The target was a HYDIN/VesB/CFA65-like Ig-like domain-containing protein from Bdellovibrio.

Target sequence: MKALLFAFLTTLAVSSAHAEEINPVGGTEVIYMGLGSAPYNGTARGSLQLKNTGDQDITKIVWDIKGMGFSAQDNCPTVLKPGKSCQIFVTYWNTFAGPASGTLLVWTSDKNYRVNLSAYGQEPIRPPNPPVPPRFP

Starting nanobody, numbered sequentially along the chain: QVKLQESGGGLVQPGESLTLSCAVSVRIEDLLSVGWYRQAPGKQREMVASIIFNGYEIYLDSVKGRFTVSRDNTKNTVKLQMNSLKPEDTAIYYCNAREDDDDIKVHYWGQGTQVTVSS

All structures and binding outcomes here were predicted computationally, and none was measured.

The first variant carried I52V, I104R and K105R, and predicted affinity rose. In CDR3, R105 kept the lysine's salt bridge to target D74 and its hydrogen bond to the target's C76 backbone, and it also packed against C76. Arginine's broad, flat charged group may suit a site offering both an acid and a backbone carbonyl. In CDR2, the smaller V52 still rested on target W107, while R104 found no steady partner. Binder Y56 lost contact with target I22, N23 and P24, and binder K64 came near the like-charged target K66. No mutation could be credited alone, and all three were carried forward.

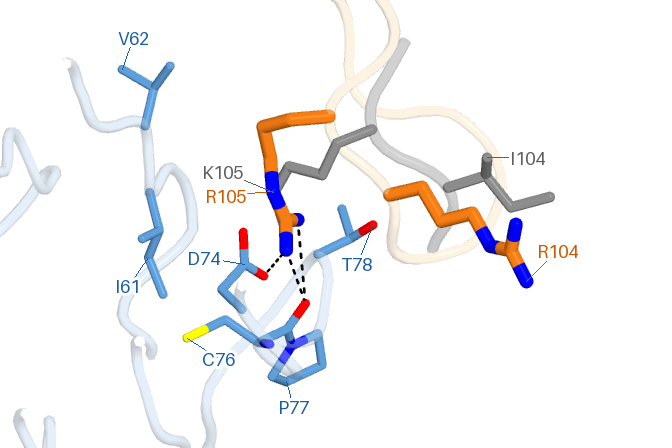
K105R and I104R near target D74, C76 and T78, with the old binder overlaid on the new pose, old side chains in gray, new ones in orange and target residues in blue. Throughout, dashed lines are the polar contacts of just the one model drawn; the text goes by what most predictions agree on, which may be fewer bonds.

With L32I, F53N, Y56W and I58M, computed binding went down sharply, and the model could not place the nanobody reliably. In the running best, L32 of CDR1 lay against target K60 and V62, and F53 covered those two along with W107, T108 and S109. Binder Y56 and I58 also leaned on target W107. A small, polar asparagine probably could not replace the ring at 53, although any of the four changes could have contributed.

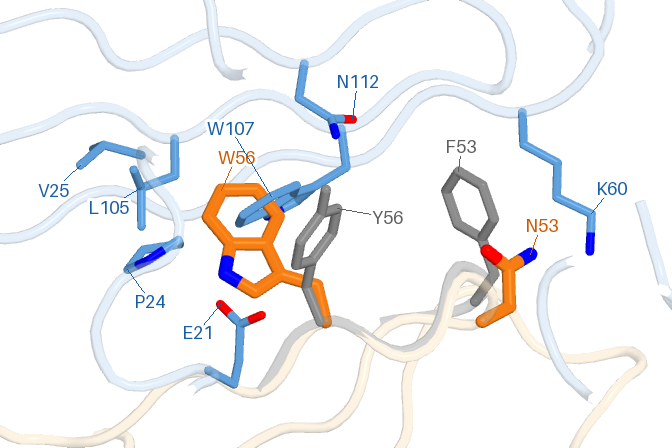
Y56W and F53N overlaid on the earlier pose, near target K60, W107 and N112.

The calculation strongly disfavored L32G, F53S and I58Q, and gave no dependable structure. Three hydrophobic side chains had covered the target patch around K60, V62 and W107. Replacing them with glycine and two polar residues presumably left too little nonpolar surface to bury there.

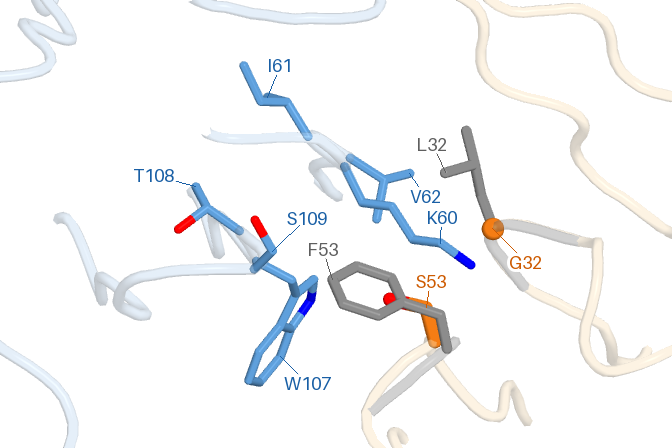
F53S and L32G overlaid on the earlier pose, near target K60, V62 and W107.

L31T, N54K, G55P and Y59E brought a large fall in predicted affinity, with the binding mode left uncertain. Binder N54 had hydrogen-bonded to target N112, but L31 and Y59 only grazed the target and G55 had no regular contact. Proline cannot adopt many of the backbone angles open to glycine, so a distorted CDR2 turn was one possible cause.

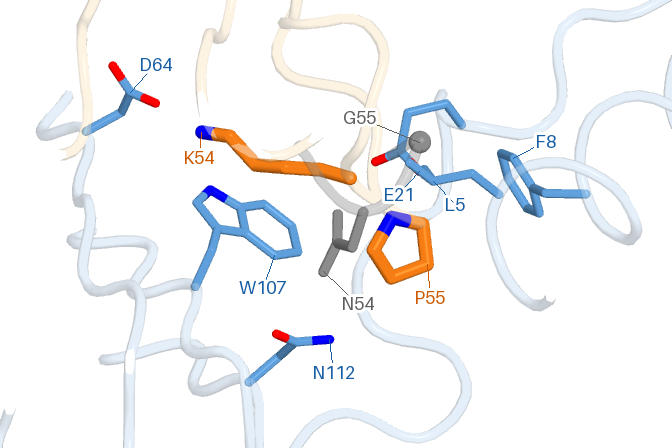
N54K and G55P overlaid on the earlier pose, near target W107 and N112.

Computed binding also dropped steeply for Y56R, E57F, I58V and R98H, which yielded no trustworthy complex. Binder R98 had packed on target V62, hydrogen-bonded to the W63 backbone and formed a salt bridge with D64. Histidine is shorter and mostly uncharged, so it was unlikely to do all three. Two of the binder's contacts with target W107, at 56 and 58, were altered too, leaving the cause unresolved.

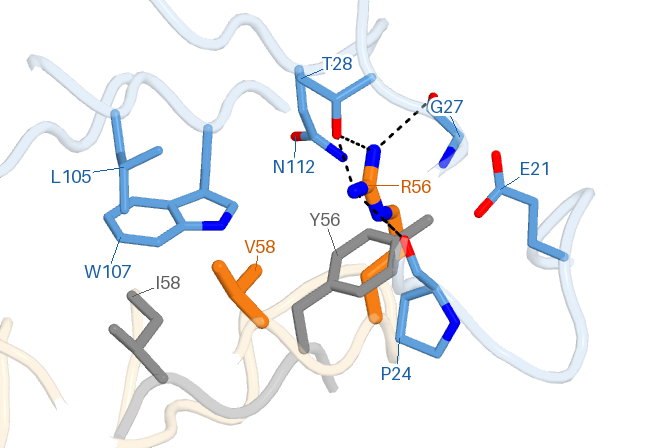
Y56R and I58V near target L105, W107 and N112.

The next variant, L31R, G55R, Y56N and Y59R, was heavily disfavored by the calculation and had no well-defined placement. Binder L31 had brushed target K60, and Y59 had brushed target K66, so arginines there may have met charge repulsion. The turn glycine and the tyrosine lying on target W107 were replaced at the same time.

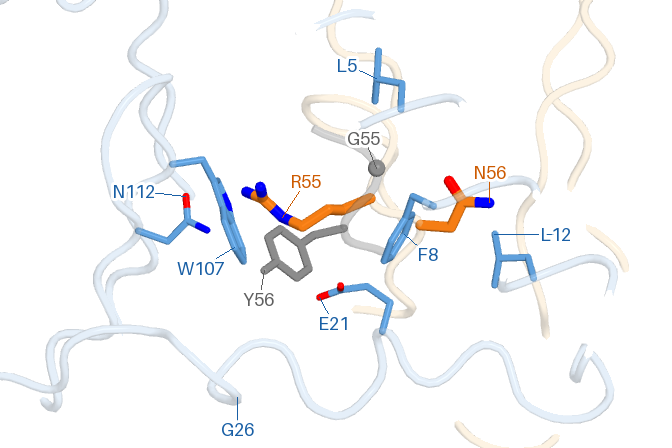
Y56N and G55R overlaid on the earlier pose, near target E21, W107 and N112.

For L32V and V52G, predicted affinity fell a long way, and the model lost confidence in the complex. Both mutations removed hydrophobic bulk, one facing target K60 and V62 and the other facing target W107. Valine had been enough at binder position 52, but glycine may have left a gap against the indole ring.

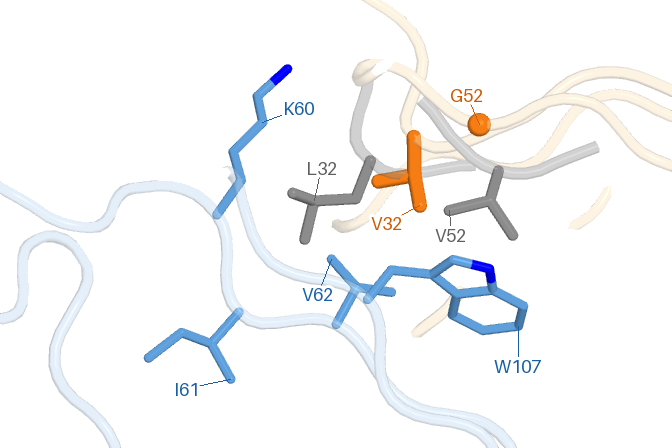
L32V and V52G near target K60, V62 and W107.

Placing leucine at four CDR2 positions, F53L, Y56L, E57L and Y59L, sent computed binding far down, with no reliable arrangement of the chains. Binder E57 had made no steady contact and Y59 only a faint one, whereas F53 and Y56 had packed against the target. Hydrophobicity alone did not seem sufficient, and leucine may have lacked the breadth with which F53 spanned the target from K60 to S109.

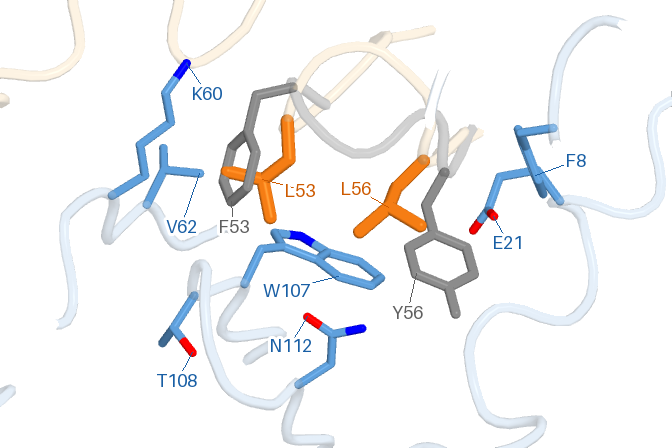
F53L and Y56L overlaid on the earlier pose, near target K60, V62 and W107.

L31M, F53W and Y56W were strongly disfavored by the calculation, which could not settle on a binding mode. Binder positions 53 and 56 both bordered target W107, so two larger rings might have crowded it, while L31 had been peripheral. Without a dependable structure, that remained conjecture.

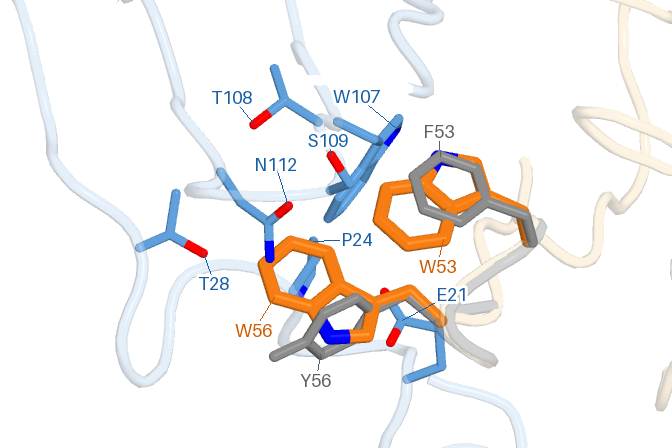
F53W and Y56W overlaid on the earlier pose, near target W107, T108 and S109.

With F53W, I58V, R98K and D102G, predicted affinity rose. Binder W53 packed on target K60, T108 and S109, giving up the phenylalanine's packing on V62 and W107. It also hydrogen-bonded to the K60 backbone, which an indole NH can do and a phenyl ring cannot. V58 touched target L105 as well as W107, K98 preserved the arginine's contacts with target V62, W63 and D64, and G102 just reached target T78.

Elsewhere, binder S50 gained a hydrogen bond to target D64 and binder M47 packed on target K66. Binder N54 lost its bond to target N112, and binder D103 lost some of its hold on target P77 and T78. All four mutations entered the running best. F53W and I58V had each appeared in a disfavored variant, so their effects had either been masked or depended on the accompanying changes.

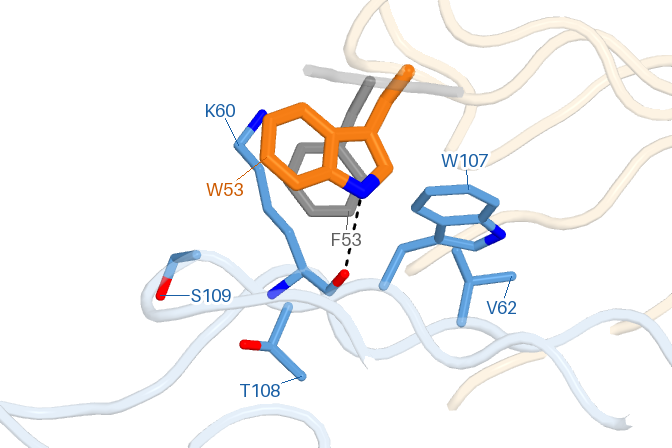
F53W near target K60, T108 and S109.

V52M, D100E and G102D lowered computed binding greatly. M52 still met target W107 and E100 still met target T78, while the restored D102 made no steady contact. The nanobody shifted, however, losing the bonds from S50 to target D64 and from W53 to target K60, along with the packing of V58 on target L105. New contacts, including binder Y37 with target D64, apparently did not compensate. The longer methionine may have displaced CDR2.

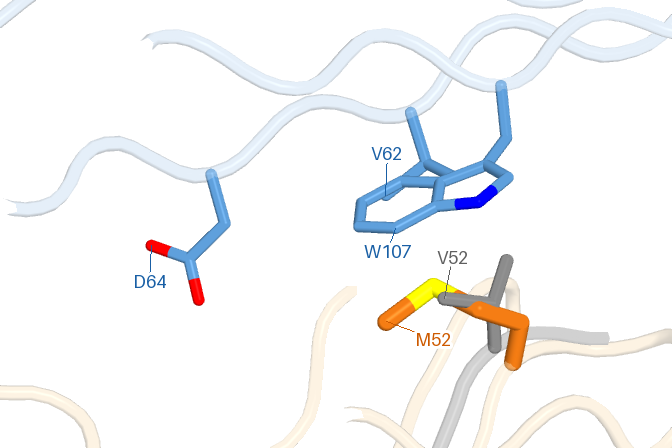
V52M near target V62, D64 and W107.

Predicted affinity fell with N54R, Y56F and D100T, though less severely. F56 kept the packing on target W107 and T100 kept that on target T78. R54 exchanged faint contacts with target W107 and N112 for equally faint ones with V25 and S109. Binder W53 lost its packing on target T108, but new hydrogen bonds formed to target D64 and T78, so the contacts did not clearly explain the decline.

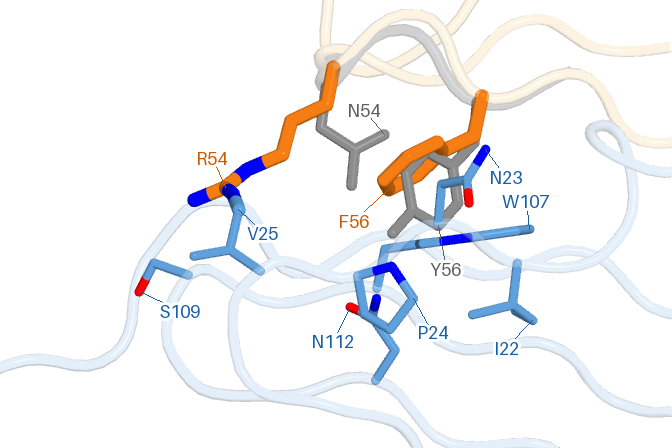
Y56F and N54R near target V25, W107 and S109.

The calculation disfavored S50Y, D100H, G102L and R104Q by a wide margin and produced no credible pose. The small hydroxyl side chain of binder S50 had bonded to target D64, and a tyrosine probably did not fit the same space. The other three mutations changed the stretch of CDR3 beside target T78 and could also have mattered.

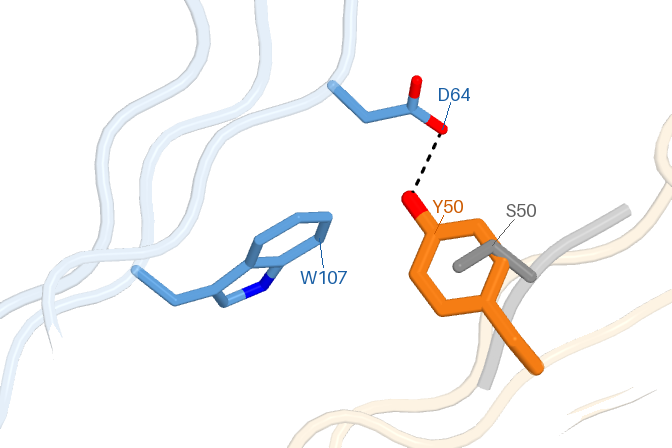
S50Y near target D64 and W107.

Computed binding plunged with S50R and V52N, and the nanobody's position became uncertain. Arginine could in principle pair with target D64, but binder K98 already did so, and a second long cation may have crowded the site. Asparagine meanwhile put a polar amide where valine had rested on target W107.

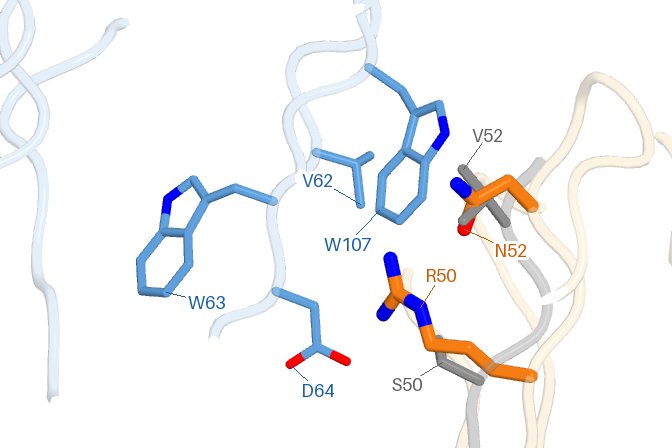
S50R and V52N near target D64 and W107.

Y56P, G102S and R104L caused a steep loss of predicted affinity and left no reliable model. Binder G102 and R104 had only skimmed target T78, whereas Y56 had packed on target W107. Proline both removed that ring and constrained the CDR2 backbone, making it a plausible but unproven cause.

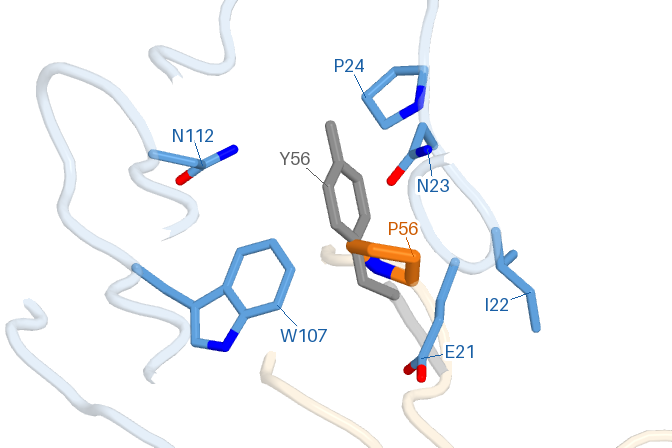
Y56P overlaid on the earlier pose, near target P24, W107 and N112.

For Y56K and H107Q, computed binding went up. K56 made only light contact with target V25 and W107, so an aromatic ring was evidently not required there. Binder position 107 had no steady contact before or after. Binder R105 gained packing on target T78, and the like-charge approach of binder K64 to target K66 disappeared. These indirect changes may have helped, since the mutated residues' own contacts did not explain the gain. Both mutations were kept.

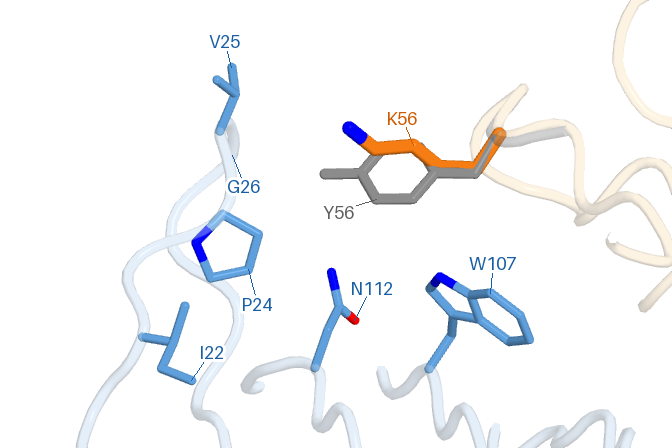
Y56K near target V25 and W107.

V52Q and V58Y were sharply disfavored by the calculation, with no dependable complex. Both binder valines had packed on target W107, and V58 also on target L105. A longer, polar glutamine and a bulky tyrosine probably disrupted the fit of those compact side chains.

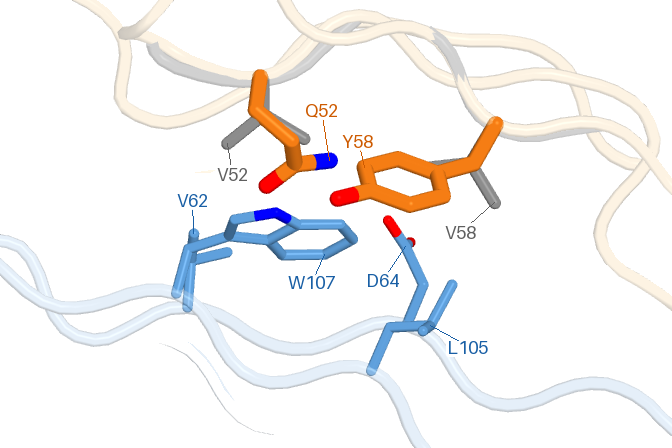
V58Y and V52Q overlaid on the earlier pose, near target L105 and W107.

The best design overall carried I52V, F53W, Y56K, I58V, R98K, D102G, I104R, K105R and H107Q. Its interface was modelled with confidence, and its predicted binding was far better than that of the start.

Final sequence: QVKLQESGGGLVQPGESLTLSCAVSVRIEDLLSVGWYRQAPGKQREMVASIVWNGKEVYLDSVKGRFTVSRDNTKNTVKLQMNSLKPEDTAIYYCNAKEDDGDRRVQYWGQGTQVTVSS

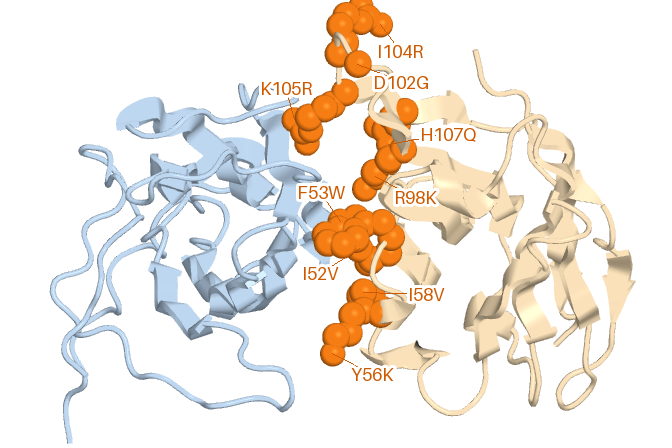
The whole final complex, with the target in pale blue, the binder in pale orange and side chains differing from the start as orange spheres.

Against this target, the predictions favored compact hydrophobic side chains at binder positions 52 and 58, facing the strand that carries target L105 and W107. They favored leucine at 32 against target K60 and V62, and an aromatic ring at 53, with tryptophan adding a bond to the K60 backbone. Long cations suited the target's two contacted acids: lysine or arginine at 98 for D64, and at 105 for D74 and the nearby backbone. A small serine at 50 also bonded to target D64. At the edges, binder D100 met target T78, Q44 met target W93, and M47, Y59 and D61 engaged target K66.

The predictions disfavored variants with smaller residues at 32 or 53, bulk at 50, glycine, polar or long side chains at 52, tyrosine or glutamine at 58, histidine at 98, or proline at 55 or 56. Because every variant combined mutations, these were patterns across designs, and no single substitution was tested alone.